The starting design was an antibody Fv modelled against the Clp protease adaptor ClpS from Bacteroidota, sitting across a helical face and the neighbouring strands.

Target: MNTTEPYKAESEEADLLVADGNRYQLVVWNDEVNTFQWVIETLIEVCGHTPEQAEQSAMIIHTKGKYAVKEGAYNVLKSMRDTIVERGINATIEELSEK

Starting design: VH: EVQLVQSGAEVKKPGSSVKVSCKASGGTFRDLAISWVRQAPGQGLEWMGVILPGYGLTNYAQKFQGRVTITADESTSTAYMELSSLRSEDTAVYYCARDVNSVNPDDSWGQGTLVTVSS VL: NFMLTQPHSVSESPGKTVTISCTRSSGSIRKLFVQWYQQRPGSAPTTVIYEDNKRASGVPDRFSGSIDSSSNSASLTISGLKTEDEADYYCQSFDTSVRDDVFGGGTKLTVL

Here is the predicted structure of the unmutated complex.
């Protein structure tokens, strides 16, 4: 499970925005609080998933514990991550250094 | 505490189908994720697919796509796995299992169902 | 598609420690969680580790799981080996590219 400390994460996020030469991924984590349907709605509304894509993503999150639901530039994903977190869903941004 | 009880052993001819049941007790059936895993004699574990019963959502392993159908009946808290066009290499013990995660940390596997495919 | 590679067998004496490796062939081992299952002969598997390093209910604390990003592998470590630990052990993770669960080939643990 990958989590970052709030103050250190904010500093590292600012640094990453400045050095945004790498691609990133937005990871959504399963939890005990959020319903399956709420996760689906959030993926549609915030990440622009189709209903079918959101259902498949939510299924993976629910059954496997986490899933990278979007790839993109850091600042784009930060907006999405912050909105998802405000909805009470655990999300992080992780660097794609190599695939 | 979720318990999974499977239907009994079956002997089948090549070309036929088999349908194995998996009855869940405990927990909220609608919220379970029920996977099907098989094991041929002397071999390892092989995933077949998963169902979320409350949503009717399934995901099938590519190897079994087109031959496997996984369903669930909420009124009886029972999941089913049907495998068609049986071949001798489908002889295996078939398990249903509930996925373990931080939300549902209790282990739950069915007892297994031996399906023997012989001419 | 990726594979999970485990040693075919490992052995060690009672009271000692054994580590069973599970190496992912492509993509990061951290991409999805790794589970570990124990299967005694004639029995259904049971989950021992889920979400990389969490013990399932009832599993003794001498069982532990870990991830090593540098070798792209997961490990199951069993300390204080007991004869009852003789079993087959399987690692498992999910392949998002084809949406299939992948099991390792299994490791037979012998306690001498």
């Amino acid at each position: 499970m990958n989590t970052t400390e709030p103050y250190k994460a904010e500093s590292e996020e600012a640094d990453l925005l400045v050095a945004d030469g790498n691609r990133y991924q937005l990871v959504v984590w399963n939890d005990e609080v959020n319903t399956f349907q709420w996760v689906i709605e959030t993926l549609i509304e915030v990440c622009g998933h189709t209903p079918e894509q959101a259902e498949q993503s939510a299924m993976i999150i629910h059954t496997k514990g986490k899933y990278a639901v979007k790839e993109g530039a850091y600042n784009v994903l930060k907006s999405m991550r912050d909105t998802i977190v405000e909805r009470g869903i655990n999300a992080t941004i992780e660097e794609l250094s190599e695939k | 505490e979720v318990q999974l009880v499977q239907s009994g052993a079956e002997v089948k001819k090549p070309g036929s189908s088999v349908k194995v049941s998996c009855k869940a007790s405990g927990g909220t059936f609608r919220d379970l994720a029920i996977s099907w895993v098989r094991q041929a004699p002397g071999q390892g574990l092989e995933w077949m697919g998963v169902i979320l019963p409350g949503y009717g959502l399934t995901n099938y392993a590519q190897k079994f796509q087109g031959r496997v159908t996984i369903t669930a009946d909420e009124s009886t808290s029972t999941a089913y796995m049907e495998l068609s066009s049986l071949r001798s290499e489908d002889t295996a013990v078939y398990y249903c299992a509930r996925d373990v995660n931080s939300v549902n940390p209790d282990d739950s596997w069915g007892q297994g169902t031996l399906v023997t495919v012989s001419s | 598609n990726f594979m999970l590679t485990q040693p075919h067998s490992v052995s060690e004496s009672p009271g000692k420690t054994v580590t069973i490796s599970c190496t992912r062939s492509s993509g990061s081992i951290r991409k999805l969680f790794v589970q570990w299952y124990q299967q005694r002969p004639g029995s259904a598997p049971t989950t021992v580790i889920y979400e990389d390093n969490k013990r399932a209910s009832g599993v003794p604390d001498r069982f532990s799981g870990s991830i090593d990003s540098s070798s792209n592998s997961a490990s199951l470590t069993i300390s204080g080996l007991k004869t009852e630990d003789e079993a087959d052990y399987y690692c498992q993770s999910f392949d998002t590219s084809v949406r299939d669960d992948v099991f390792g080939g299994g490791t037979k643990l012998t306690v001498l």

With each chain numbered sequentially, VH L52, Y55, L57 and N59 in CDR-H2 covered a hydrophobic patch around target F36 and M59. In CDR-L3, VL F94 lay against target I60 and K64, while VL D101 formed a salt bridge with that lysine. CDR-L1 rested around target W29 and K66. All structures and outcomes here came from computation, not measurement.

## Step 1: VL F94E

VL F94E ranked far worse than the start. The ring had covered target I60 and K64, and a charged glutamate probably suited that largely nonpolar spot poorly, despite the nearby lysine. The variant could not be placed reliably on the target.

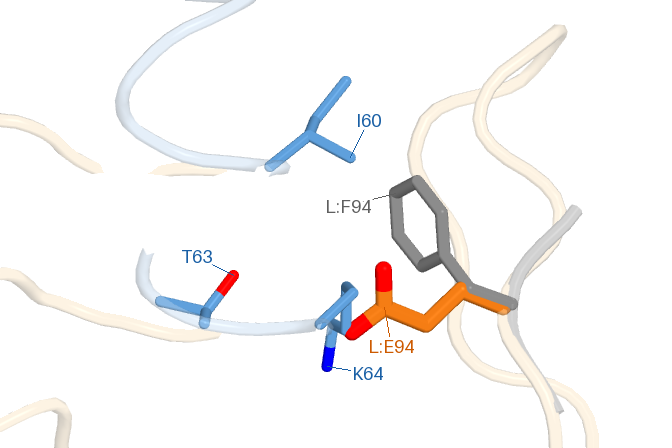
VL F94E overlaid on the earlier complex near target I60 and K64, with the old side chain gray, the new one orange and target residues blue. Here and below, any dashes link polar atoms that lie close in one sampled model; the discussion ignores those that don't recur across predictions.

## Step 2: Swaps across the VL loops

Together, VL R30S, K54E, F94R and D101Y ranked far worse, with no dependable binding arrangement. Removing the salt bridge to target K64 while putting arginine beside it plausibly caused repulsion, though no swap was isolated.

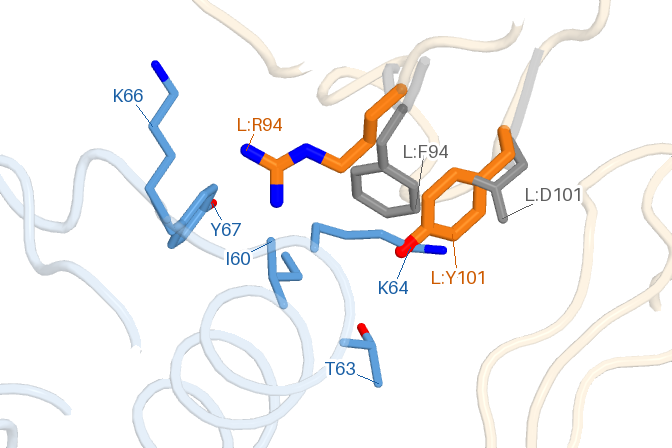
VL F94R and D101Y superimposed on the earlier complex near target I60, K64 and Y67.

## Step 3: VH L52Y and VL R30H

Pairing VH L52Y with VL R30H ranked far worse, so the start stayed in place. The leucine had nestled among target F36, M59, H62 and T63, where tyrosine may have been too bulky. The new geometry was too uncertain to check this.

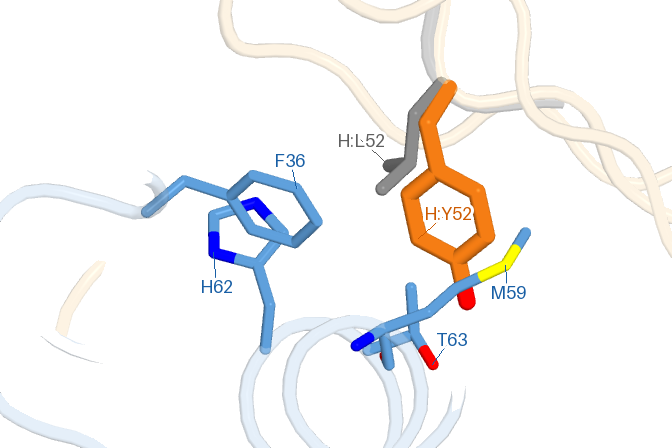
VH L52Y laid onto the earlier complex among target F36, M59, H62 and T63.

## Step 4: VL R99L

VL R99L ranked better and became the best design so far. This CDR-L3 arginine had hydrogen-bonded to target Q56; leucine gave up the bond but still leaned on that residue. Perhaps the bond had not repaid the cost of immobilising a long, charged side chain and stripping away its water.

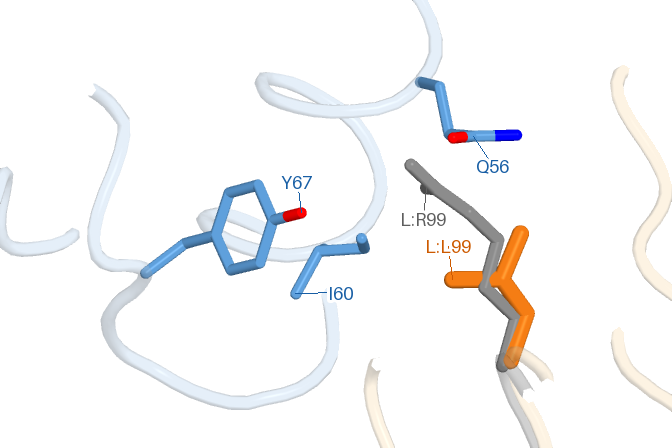
VL R99L beside target Q56, I60 and Y67.

## Step 5: CDR-L1 and CDR-L3

The combination of VL K31W, F94Q, L99I and D101Q ranked worse and was dropped. Tryptophan reached target Q25 and L96, and isoleucine added target I60. However, VL position 94 lost I60, the salt bridge to target K64 disappeared, and VL T96 left target Y67. The central losses seemed to outweigh the gains.

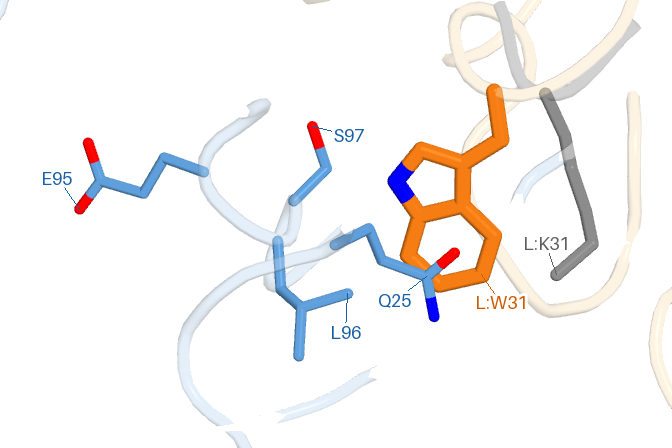
VL K31W near target Q25 and L96.

## Step 6: VL K31S

VL K31S left the ranking about unchanged and was not kept. Both lysine and serine only grazed target K66, so little was apparently at stake.

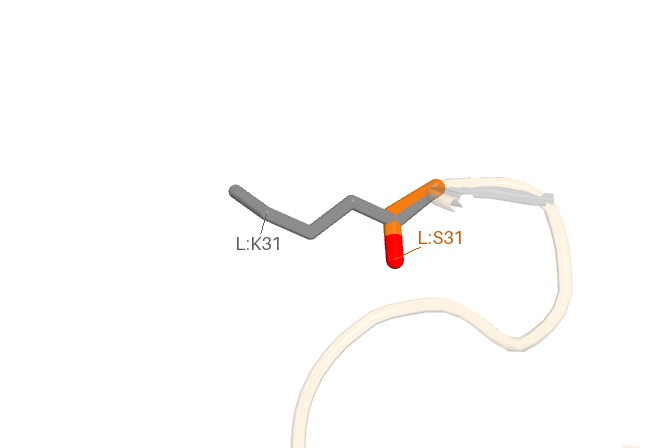
VL K31S, with no target residue close enough to draw.

## Step 7: CDR-H2 and CDR-L1

With VH Y55T and T58D plus VL R30Y and F33H, the design ranked far worse and had no trustworthy placement. VH Y55 had touched target F36, and VL F33 had covered target W29, G65 and K66. Less hydrophobic replacements may have undermined both patches.

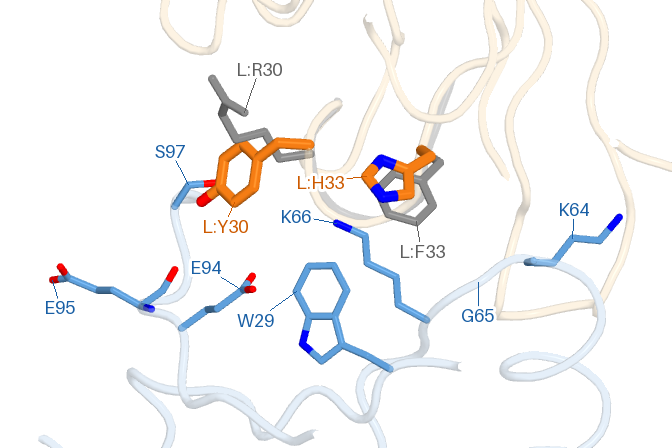
VL F33H and R30Y overlaid on the earlier complex near target W29, G65 and K66.

## Step 8: VH Y55M and VL L32M

VH Y55M with VL L32M ranked better, and both were carried forward. VH M55 retained the contact with target F36, while VL M32 lay against target K64 where leucine had touched K66. Flexible methionines may have fitted these surfaces more closely, but their contributions could not be separated.

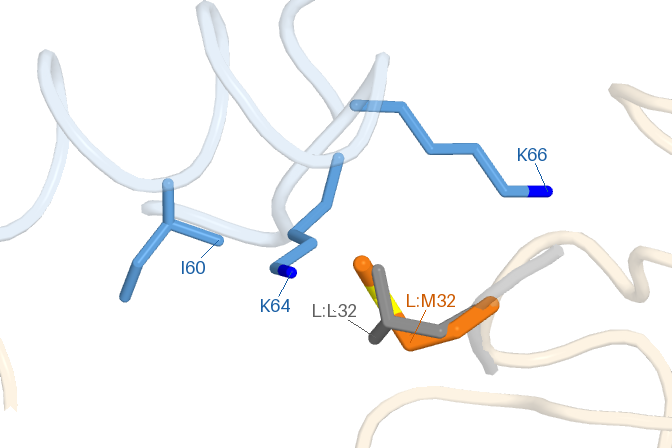
VL L32M beside target I60, K64 and K66.

## Step 9: CDR-H3 and VL K31E

VH D99E, N101T and V103G, together with VL K31E, ranked better, giving a new best design so far. VH D99 had only skimmed target T63 and K64; the longer glutamate formed a salt bridge with K64. Glycine surrendered valine's packing against target D31 and E32, while VH T101 and VL E31 remained peripheral. VL L99 also gained target I60. The salt bridge was an appealing explanation, though never tested alone.

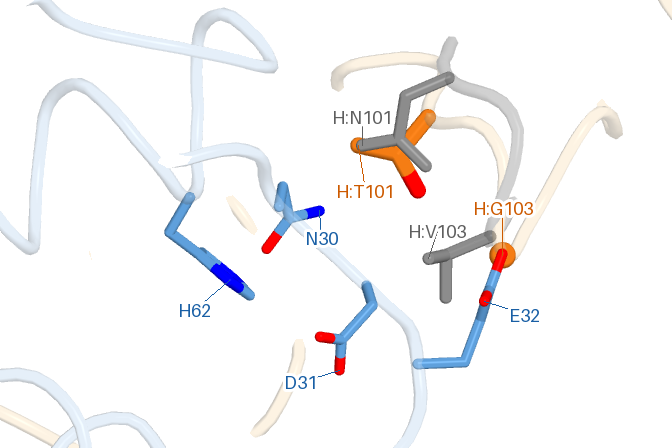
VH V103G and N101T near target N30, D31, E32 and H62.

## Step 10: CDR-H2, CDR-H3 and VL S28K

A variant carrying VH L52Y, G54I and G103R with VL S28K ranked worse and was set aside. Arginine made hydrogen bonds around target N30 to N34 and a salt bridge to D31, and isoleucine reached target F36. Yet VH Y52 lost target F36 and H62, and VH L57 lost target F36, E55 and M59. The new contacts apparently could not compensate for disturbed hydrophobic packing.

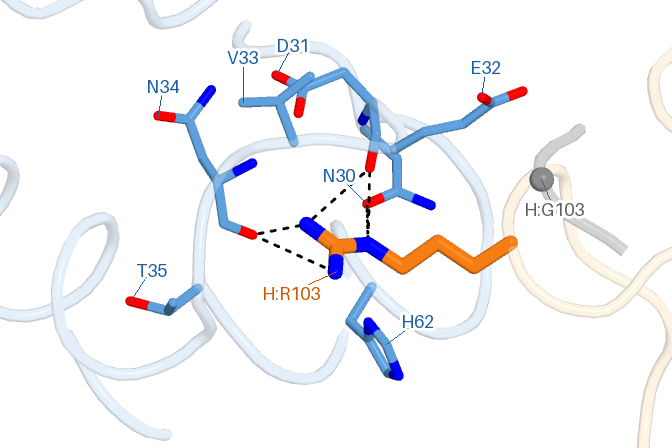
VH G103R beside target N30, D31, E32 and N34.

## Step 11: VH M55L

VH M55L ranked about level, so methionine stayed. Leucine touched target F36 just as methionine had, suggesting that either nonpolar side chain sufficed.

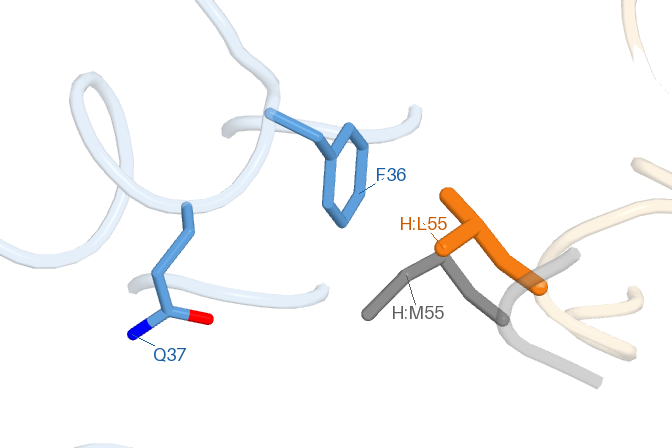
VH M55L near target F36 and Q37.

## Step 12: CDR-H2, CDR-H3 and VL F94Q

Combining VH L52Y, G103R and N104S with VL F94Q ranked far worse, and no reliable complex emerged. These swaps altered the residues covering both target M59 and I60, which probably unsettled the VH and VL footholds at once.

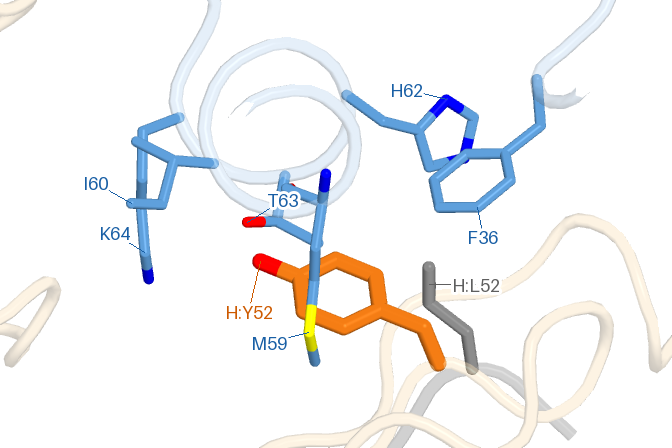
VH L52Y superimposed on the earlier complex near target F36, M59, H62 and T63.

## Step 13: VH S102Q

The ranking hardly moved with VH S102Q, which was not retained. Serine had merely brushed target E32, and glutamine found no lasting partner.

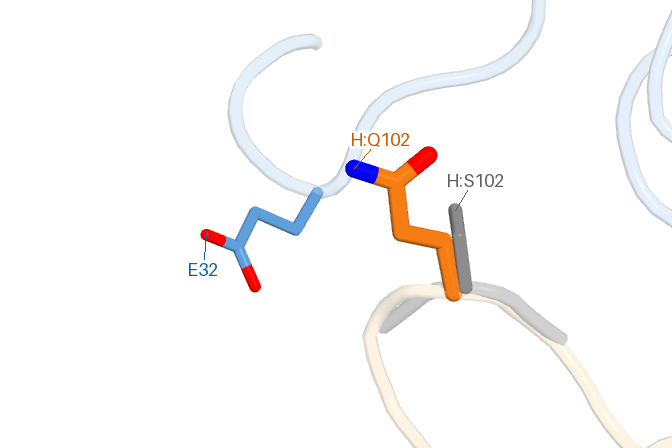
VH S102Q near target E32.

## Step 14: CDR-H1, CDR-H3 and VL F94Y

VH A33W, E99A and G103S plus VL F94Y ranked worse and were discarded. Tryptophan covered target F36, M59, H62 and T63, but VH L52 lost most of that patch, so one side chain largely displaced another. Alanine removed the VH salt bridge to target K64, while serine met target E32 and tyrosine preserved phenylalanine's contacts. The displacement and the missing charge were both plausible causes.

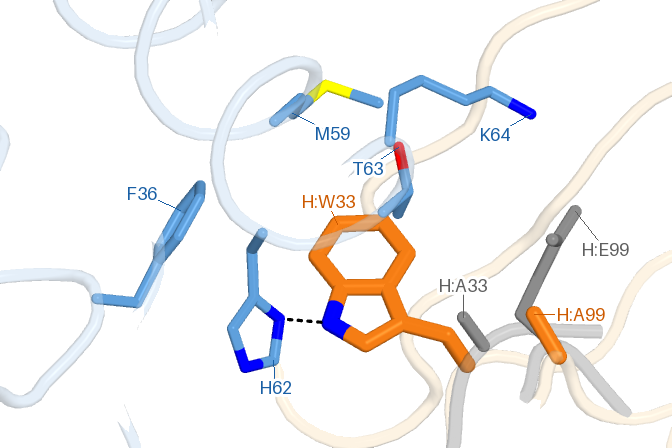
VH A33W and E99A among target F36, M59, H62, T63 and K64.

## Step 15: VL R30Y

VL R30Y ranked about the same and was not adopted. The hydrogen bond to target K66 survived, as expected for one made through the binder's backbone.

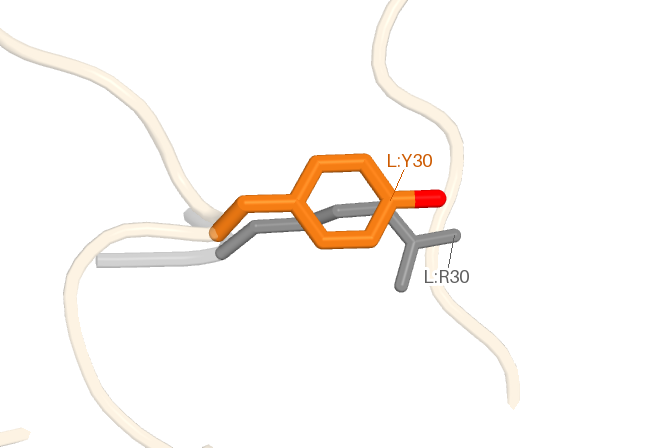
VL R30Y, with no target residue near enough to show.

## The overall best design

The design from step 9 finished on top and ranked far better than the start. It carried VH Y55M, D99E, N101T and V103G, with VL K31E, L32M and R99L. Its interface was confidently predicted, although VL M32 now rested on target K66 rather than K64.

Final design: VH: EVQLVQSGAEVKKPGSSVKVSCKASGGTFRDLAISWVRQAPGQGLEWMGVILPGMGLTNYAQKFQGRVTITADESTSTAYMELSSLRSEDTAVYYCAREVTSGNPDDSWGQGTLVTVSS VL: NFMLTQPHSVSESPGKTVTISCTRSSGSIREMFVQWYQQRPGSAPTTVIYEDNKRASGVPDRFSGSIDSSSNSASLTISGLKTEDEADYYCQSFDTSVLDDVFGGGTKLTVL

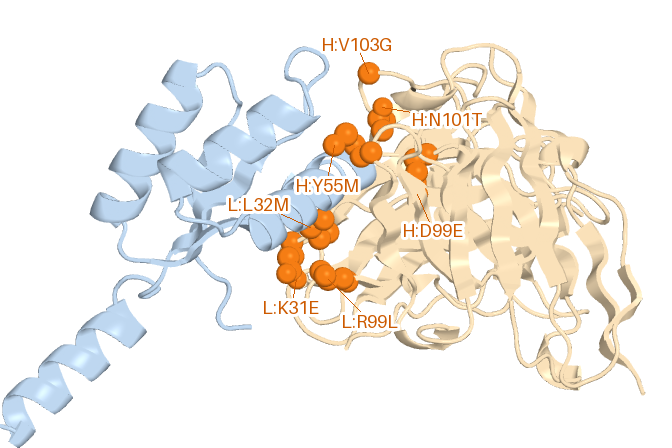
The whole final complex, with the target pale blue, the binder pale orange and side chains that differ from the start as orange spheres.

## What ClpS wanted from a binder

The predictions favored moderately sized hydrophobic side chains over target F36 and M59: leucine at VH 52 and 57, and methionine or leucine at VH 55. They also favored VL F94 and L99 against target I60, VL F33 by target W29, and the acidic pair VH E99 and VL D101 around target K64. VL 30, VL 31 and VH 102 tolerated the single swaps tried.

The main thing to avoid was a charged or strongly polar residue at VL 94. Designs that put bulky rings at VH 33 or 52, or removed a salt bridge to target K64, also ranked worse, though always alongside other swaps. Extra contacts at the rim did not rescue designs whose central contacts had been disturbed.